# Mutations in an antibody Fv against a Clostridium senegalense protein

The starting design is a 224-residue antibody Fv that sits across a mostly helical face of its target, the CXXX repeat peptide modification system protein of Clostridium senegalense (possibly a single domain of it).

Target sequence: MKVMGYIDTYEKNKILVIYEKMLALKELSYSVEDYVDNKEEKNSLIKSIKLDFSNEEINYEKNWNELIKKYNWKIDSSENLILNFNDNTVLIKE

Starting design: VH: EVQLLESGGDLIQPGGSLRLSCAASGVTLSDYYMSWVRQAPGKGLEWVSIIGPYGRTSYADSVKGRFTISRDNSKNTLYLQMHSLRAEDTAVYYCARTNSDGVMDVWGKGTTVTVSS VL: DIVMTQSPSFLSASVGDRVTITCRASQGNPLFTAWYQQKPGKAPKLLIQAENELASGVPSRFSGSGSGTEFTLTISSLQPEDFATYYCQQKGFYTITFGQGTKVEIK

The two are predicted to dock like this:
């Protein structure tokens, strides 16, 4: 792994909130599949979760792109960017 | 009508490099995720890479570190730069318009890459 | 990574038969699934998105279903033009995986 730089706490919190929401939506989809018996209600909830997840995934990508532009990071793939939420370090997985 | 056209497939020796292109018409590539999918002779589909509307990319483990997906928005063209080619990279390579759910609703005709001594 | 396993890998059926192809994810509940048809020498074609939504122009004899780790493609009355290989697909967080394919032959 290689250190690309550091971001401020505001920038870290924006990414963290989006990331945590995506994880929570995925966990919620498992709970809906396991515990909701009514087929119509289950299908409606899963559709809503999928829509929210897709919107947050786009939001995650947008926020990373803004950081890449702000800090002028030269990278091949933003997928490889990792944020250390404890010390605000941005790393790249090569 | 949306059309995707791949090009750049060739016969190449192991260890070589090759760049595939996917020209798009009837669609603005930067509005979509775009994928490369390959199919070895007589085998199934294998996802290779994806690029998102803001430039975020992902790769299959089998090509990570050797292949680079990119997009030139001014030319409305998707690229796959391949390095360190191996015999197992021999395949027809398709580009596909992809939504955020991974659904590939428009496919090109494919371009053939053959890696052989 | 999630592995998508299709069954059967090969089947032979008569025109008019009901055909079911199953795709099983190795773990989790894939959020996004799809089914594709590929005829010899042609690019794949989208059939089903979001587990059960037919793509534009796909005949109503095709249907999809599934929950949890198991997803199915059903052809209610097999037609001669349905000779093809069928693939399931899932998308996780930026990772896409196809099943190995099911080849359908028409007797």
């Amino acid at each position: 792994m290689k250190v690309m730089g550091y971001i401020d706490t505001y920038e870290k919190n924006k990414i963290l909130v989006i990331y945590e929401k995506m994880l929570a939506l995925k966990e919620l989809s498992y709970s809906v599949e396991d515990y909701v018996d009514n087929k119509e209600e289950k299908n409606s909830l899963i559709k809503s979760i999928k829509l929210d997840f897709s919107n947050e995934e786009i939001n995650y990508e947008k926020n990373w792109n803004e950081l890449i532009k702000k800090y002028n990071w030269k990278i091949d793939s933003s997928e490889n960017l990792i944020l250390n939420f404890n010390d605000n370090t941005v790393l790249i997985k090569e | 009508e949306v059309q995707l056209l791949e090009s750049g497939g060739d016969l190449i020796q192991p260890g070589g490099s090759l760049r595939l292109s996917c020209a798009a018409s009837g669609v603005t590539l930067s509005d979509y995720y775009m994928s490369w999918v390959r199919q070895a002779p007589g085998k199934g589909l294998e996802w290779v890479s994806i690029i998102g509307p803001y430039g975020r990319t992902s790769y299959a483990d089998s090509v990570k570190g050797r292949f680079t997906i990119s997009r030139d928005n001014s030319k409305n063209t998707l690229y796959l730069q391949m390095h360190s080619l191996r015999a197992e990279d021999t395949a027809v390579y398709y580009c596909a318009r992809t939504n955020s759910d991974g659904v590939m609703d428009v496919w090109g005709k494919g371009t053939t890459v053959t890696v052989s001594s | 990574d999630i592995v998508m396993t299709q069954s059967p890998s090969f089947l032979s059926a008569s025109v008019g038969d009901r055909v079911t192809i199953t795709c099983r994810a190795s773990q989790g509940n894939p959020l996004f699934t799809a089914w594709y048809q590929q005829k010899p020498g042609k690019a794949p074609k989208l059939l089903i998105q979001a587990e059960n939504e037919l793509a534009s122009g796909v005949p109503s004899r095709f249907s999809g279903s599934g929950s949890g780790t198991e997803f199915t493609l059903t052809i209610s009355s097999l037609q001669p033009e349905d000779f093809a290989t069928y693939y399931c697909q899932q998308k996780g967080f930026y990772t896409i995986t196809f099943g190995q394919g099911t080849k359908v032959e028409i007797k």

Numbering is sequential along each chain rather than by an antibody scheme. Binder residues are labelled heavy or light, and all others belong to the target. The structures and binding effects are computed and would need to be confirmed by experiment.

In CDR-H2, heavy Y54 lies against E61, K62 and N65, while heavy R56, T57 and S58 reach the target loop from S77 to E79. Light N29 rests on Y30 and E33, light L31 and F32 cover K50 and F53, and light F93 meets M22, E57 and Y60. Salt bridges join light E51 to K50, light K91 to E57 and heavy K64 to E79. Each candidate is built from and compared with the template, the best design so far.

1. The candidate with light K91→E, F93→Y and Y94→R is predicted to perform worse than the template. It has no reliable pose, so its contacts are unknown. Light K91 pairs with E57 in the template, and a glutamate there could turn attraction into repulsion, although the three mutations cannot be separated.

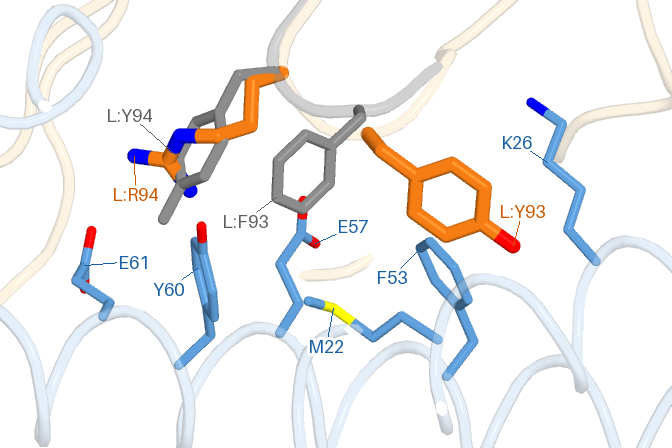
Light F93→Y and Y94→R laid onto the template's pose near M22, E57, Y60 and E61, with old side chains gray, new ones orange and target residues blue. These views use one predicted model apiece and draw its polar contacts as dashes; a bond that most other predictions lack is treated as absent in the text.

2. Following light L31→F, E53→H and Y94→W, the modelled complex is less stable. In the template, light L31 lies against F53, light E53 grazes K47 and light Y94 hydrogen-bonds to E61. The larger rings may fit poorly, but the candidate's placement is too uncertain to show this.

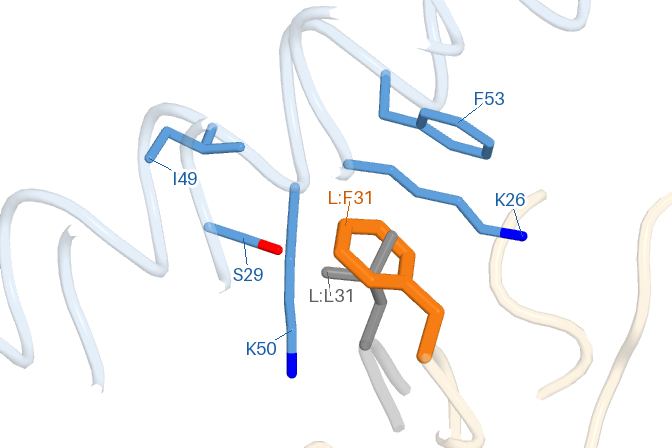
Light L31→F with target K26, S29, I49, K50 and F53.

3. With light P30→I, the predicted interface is worse than the template's. The proline makes no consistent target contact, and the candidate cannot be placed with confidence. Proline restricts the backbone, so its removal may alter CDR-L1, but the contacts offer no explanation.

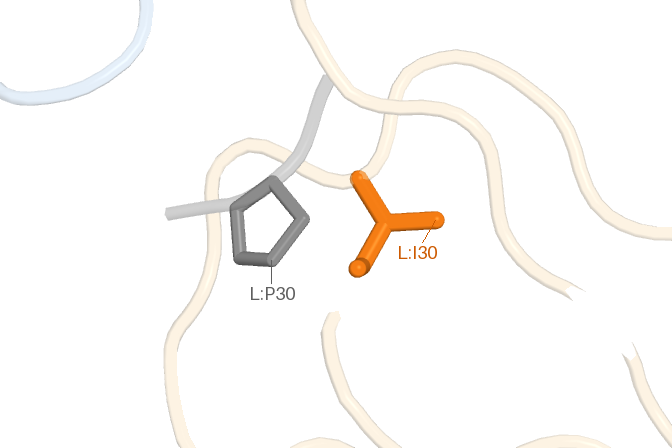
Light P30→I, with no target residue close enough to be drawn.

4. With heavy Y54→W and light G92→R, the binder is expected to bind less tightly. Heavy Y54 rests on E61, K62 and N65, whereas light G92 only brushes E57. Both replacements add bulk, and without a dependable pose neither can be singled out.

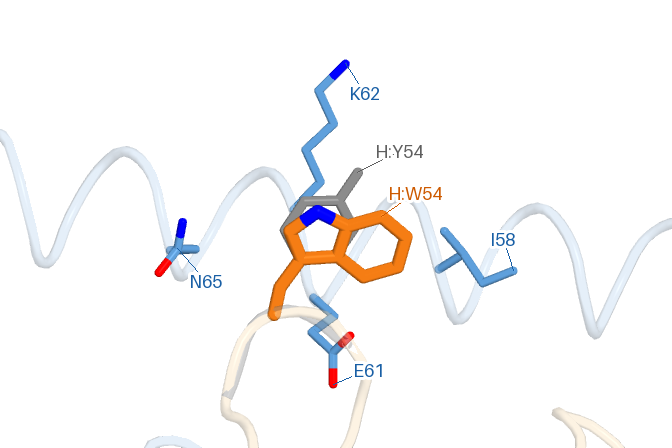
Heavy Y54→W laid onto the template's pose beside target I58, E61, K62 and N65.

5. The computed affinity of the heavy Y54→R candidate comes out behind the template's. No clear pose emerges. Arginine could in principle pair with E61, but it also brings positive charge toward K62 and removes a flat ring. This single mutation suggests that tyrosine's packing suits the patch better.

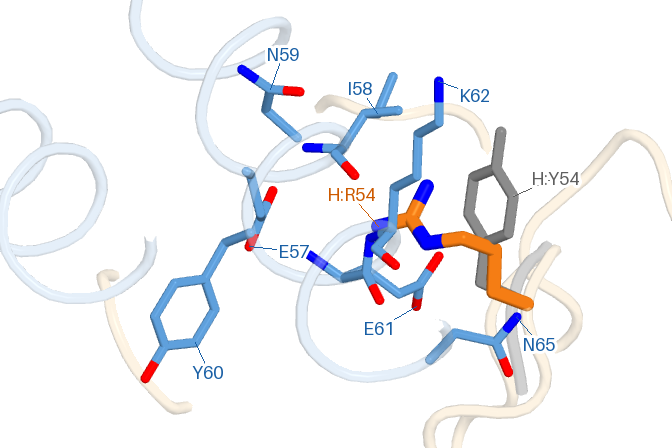
Heavy Y54→R laid onto the template's pose near target E57, I58, E61, K62 and N65.

6. The candidate with heavy Y54→F and light F32→Y and F93→L is predicted to perform worse than the template. Three packing residues change together: heavy Y54 loses its hydroxyl, light F32 gains one beside K50 and F53, and light F93 loses the ring that meets M22, E57 and Y60. The new pose is unresolved, leaving the cause open.

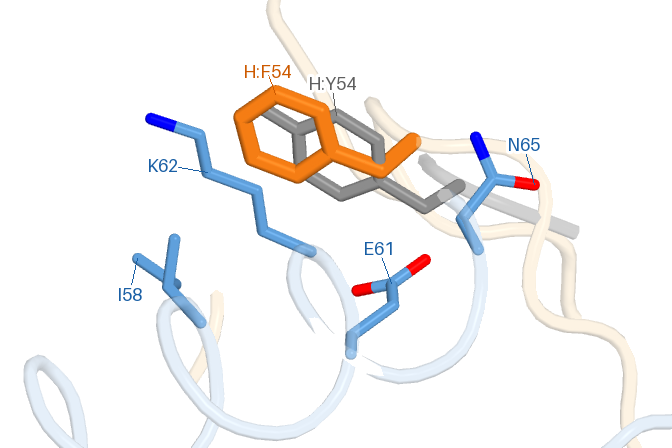
Heavy Y54→F with target I58, E61, K62 and N65.

7. Following heavy P53→I and light P30→I and Y94→L, the modelled complex is more stable. Light I30 nestles among L25, K26, S29 and F53, a largely nonpolar surface suited to a branched side chain. Heavy I53 only grazes E61, as the proline does, and light L94 gives up the tyrosine's contacts with E57 and E61. New hydrogen bonds link heavy S100 to S54 and light N29 to the K26 backbone. Since light P30→I alone fares worse, any benefit from it appears to depend on the accompanying mutations. All three enter the template.

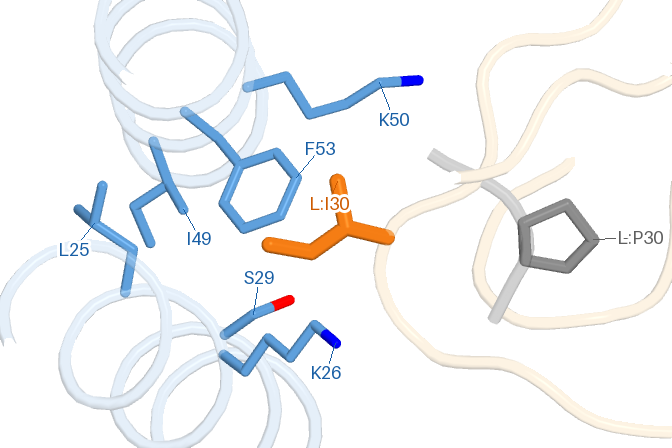
Light P30→I among target L25, K26, S29 and F53, with the earlier binder laid onto the candidate's pose.

8. With light N52→D and L94→F, the predicted interface is better than the template's. Neither old residue holds a consistent contact. Light D52 forms a salt bridge with K47, and light F94 lightly touches E57, Y60 and E61, while heavy T57 loses its backbone hydrogen bond to S77. The new charge pair plausibly contributes, though it is not tested alone. Both mutations are kept.

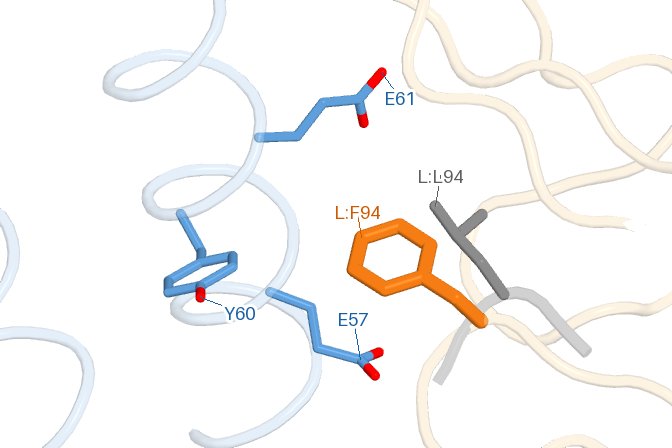
Light L94→F with target E57, Y60 and E61.

9. With heavy Y54→M and T57→V, the binder is expected to bind far less tightly. In the template, heavy Y54 covers I58, E61, K62 and N65, and heavy T57 makes a backbone hydrogen bond to S78. The candidate has no reliable pose. Removing both a ring and a small polar side chain may unsettle CDR-H2.

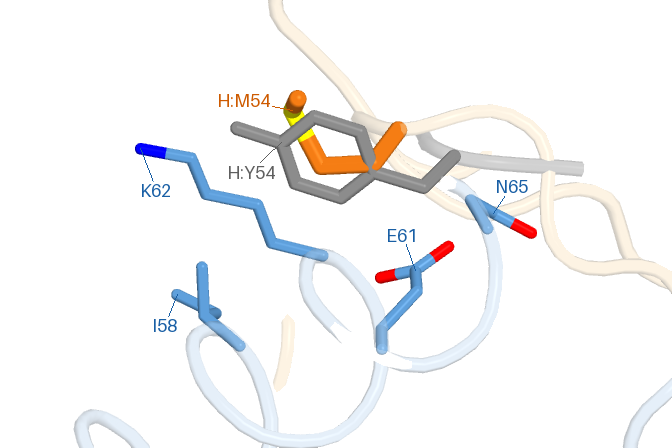
Heavy Y54→M with target I58, E61, K62 and N65.

10. The computed affinity of the candidate with heavy Y54→E and Y59→I comes out far behind. The tyrosines lie against the helix around E61 and against S77, respectively. Glutamate offers less packing surface and could repel E61, but the pose is uncertain and either mutation may be responsible.

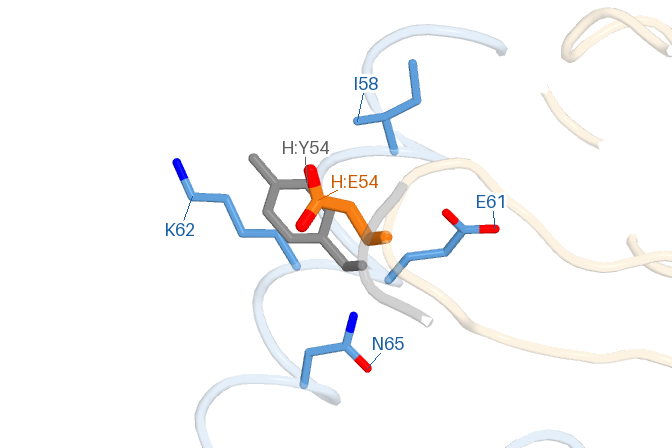
Heavy Y54→E with target I58, E61, K62 and N65.

11. The light K91→Y candidate is predicted to perform better than the template. The lysine's salt bridge with E57 gives way to a faint contact. Heavy R56 now pairs with E57 and E79, and heavy Y33 meets I58, although heavy-chain hydrogen bonds to E61, S78 and E79 disappear. The gain may therefore come from a wider rearrangement. Light Y91 is carried forward.

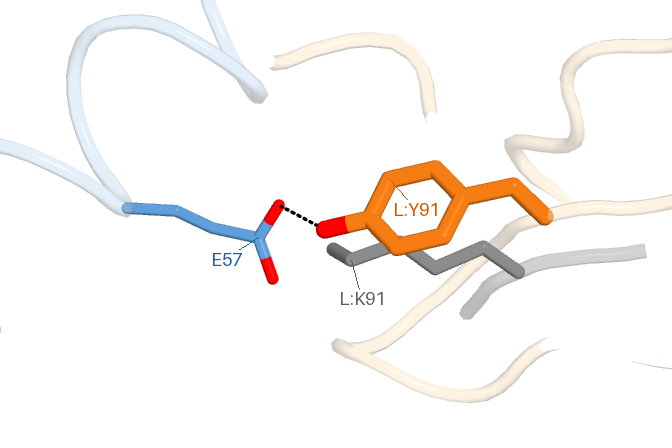
Light K91→Y beside target E57.

12. Following light G92→Y, the modelled complex is more stable. Where glycine has no lasting contact, tyrosine sets its ring against F53, and neighbouring light F93 regains M22, E57 and Y60. This aromatic packing seems to outweigh the loss of both heavy R56 salt bridges and the contact of heavy Y33 with I58. The mutation joins the template.

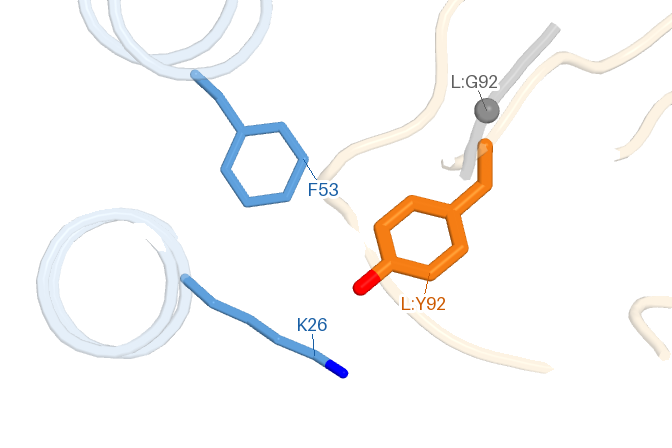
Light G92→Y with target K26 and F53.

13. With heavy Y33→K and I53→R and light L31→G, the predicted interface is better than the template's. Heavy K33 replaces marginal contacts with a salt bridge to E57. Heavy R53 and light G31 retain their predecessors' backbone hydrogen bonds to E61 and K50, respectively, while heavy Y54 leaves I58 and heavy S100 loses its bond to S54. Added positive charge near this acidic stretch may help, but no mutation is isolated. All three are kept.

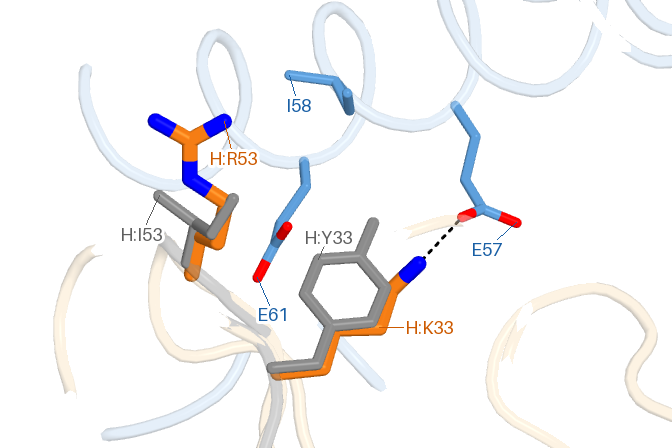
Heavy Y33→K and I53→R with target E57, I58 and E61.

14. With heavy R56→K and S58→H and light Y92→W, the binder is expected to bind less tightly. Heavy K56 holds E61 but loses the arginine's contact with E79, which instead meets heavy H58 and pairs with heavy K64. Light W92 covers K26 and F53 just as tyrosine does. These exchanges do not clearly explain the decline.

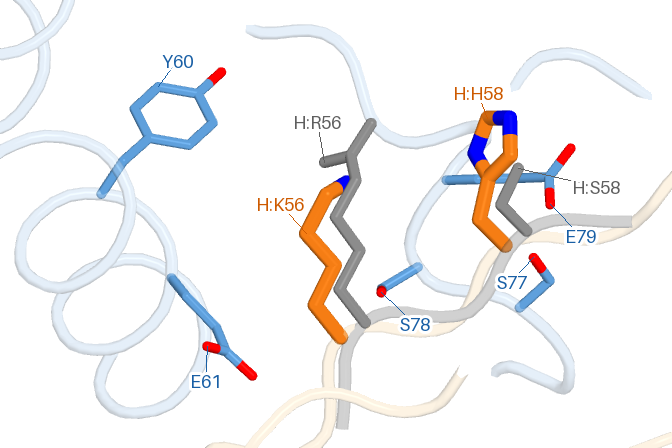
Heavy R56→K and S58→H with target Y60, E61, S77, S78 and E79.

15. The computed affinity of the light Y91→D candidate comes out behind the template's. In the current template, light Y91 both rests against E57 and hydrogen-bonds to it. Aspartate instead puts a negative charge beside that glutamate, and light F94 also loses its packing there. Repulsion and lost contact probably outweigh the gains at light I30 and F93.

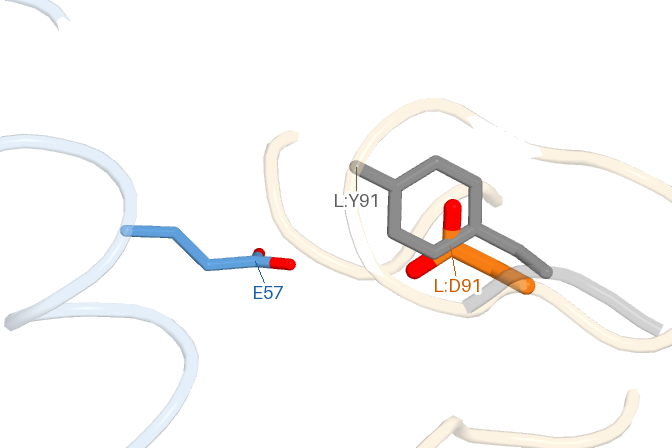
Light Y91→D beside target E57.

16. The candidate with heavy S100→E and light Y91→M and F94→L is predicted to perform far worse than the template. Heavy E100 lies more firmly on I58 than serine does, but brings its charge close to E61. Light M91 loses hold of E57, and light L94 only skims E57 and E61. The heavy K33 salt bridge and the backbone bonds of heavy R53 and Y54 to E61 also vanish, suggesting a combined disruption around both target glutamates.

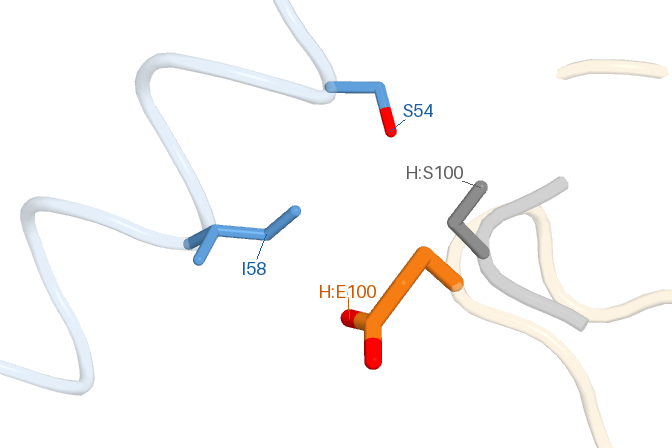
Heavy S100→E with target S54 and I58.

17. Following heavy S58→T and S100→G and light G31→E, the modelled complex is less stable. Both heavy positions have only marginal contacts before and after. Light E31 keeps the backbone bond to K50 and adds packing against F53, but its carboxylate approaches E57. Repulsion is a plausible cause, although the heavy mutations may contribute.

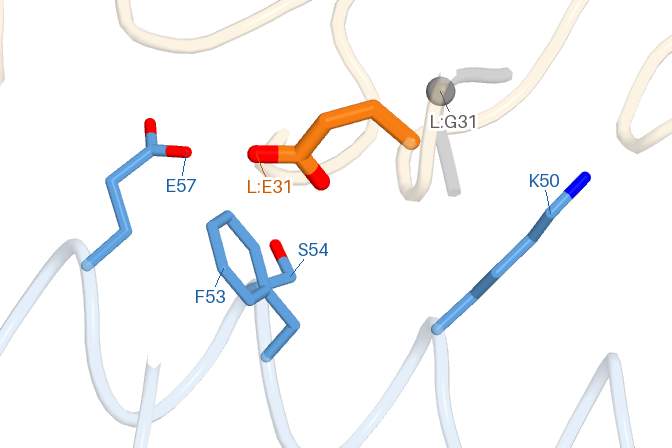
Light G31→E with target K50, F53, S54 and E57.

18. With light F94→R, the predicted interface is far worse than the template's. Arginine trades the ring's packing on E57 and E61 for a salt bridge with E61 and a hydrogen bond to N80. Heavy R53, Y54 and G55 all lose their backbone bonds to E61, while heavy R56 and T57 gain contacts with S77. The arginine may compete with CDR-H2 for E61, so that an attractive charge pair costs more than it adds.

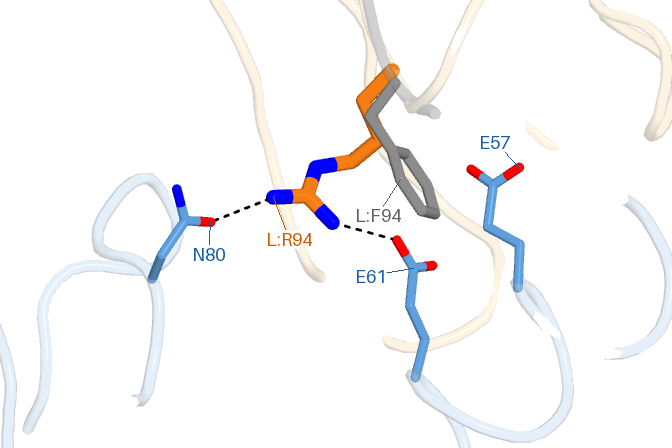
Light F94→R with target E57, E61 and N80.

The best design overall is candidate 13, which has a confidently modelled interface and is predicted to bind far better than the start. It carries heavy Y33→K and P53→R, with light P30→I, L31→G, N52→D, K91→Y, G92→Y and Y94→F.

Final design: VH: EVQLLESGGDLIQPGGSLRLSCAASGVTLSDYKMSWVRQAPGKGLEWVSIIGRYGRTSYADSVKGRFTISRDNSKNTLYLQMHSLRAEDTAVYYCARTNSDGVMDVWGKGTTVTVSS VL: DIVMTQSPSFLSASVGDRVTITCRASQGNIGFTAWYQQKPGKAPKLLIQAEDELASGVPSRFSGSGSGTEFTLTISSLQPEDFATYYCQQYYFFTITFGQGTKVEIK

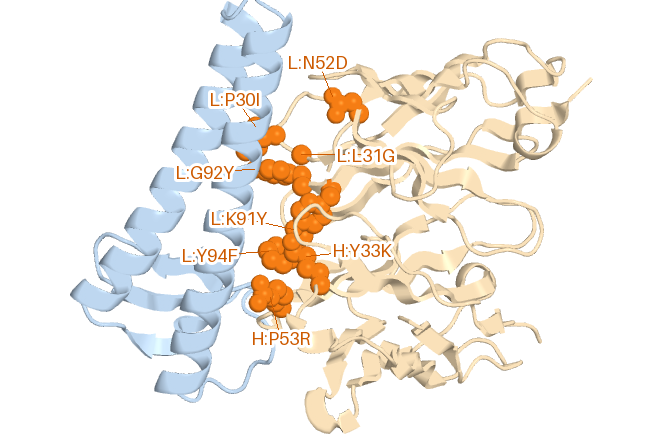
The whole final complex, with the target pale blue, the binder pale orange and side chains that differ from the start as orange spheres.

The predictions favor a binder that surrounds E57 and E61 with rings and well-placed hydrogen bonds. The backbone of heavy positions 53 to 56 holds E61, tyrosine at heavy 54 covers the adjacent helix, and heavy T57 bonds to S77 and E79. Heavy K33 supplies a positive partner for E57. Aromatic side chains are favored across light 91 to 94, where they cover M22, K26, F53, E57, Y60 and E61, and the tyrosines at light 91 and 92 each have support from a single mutation. Acidic residues at light 51 and 52 match K50 and K47. Isoleucine at light 30 fits beside F53, though it is favored only in combination with other mutations.

The predictions disfavor acidic side chains near E57 or E61, most clearly at light 91 and possibly at light 31 and heavy 100. They also disfavor every candidate that replaces heavy Y54, although only arginine is tested there alone. Positive charge near the acidic patch needs careful placement: at light 94, a ring that leaves the backbone bonds to E61 intact is preferred to an arginine that forms a new salt bridge.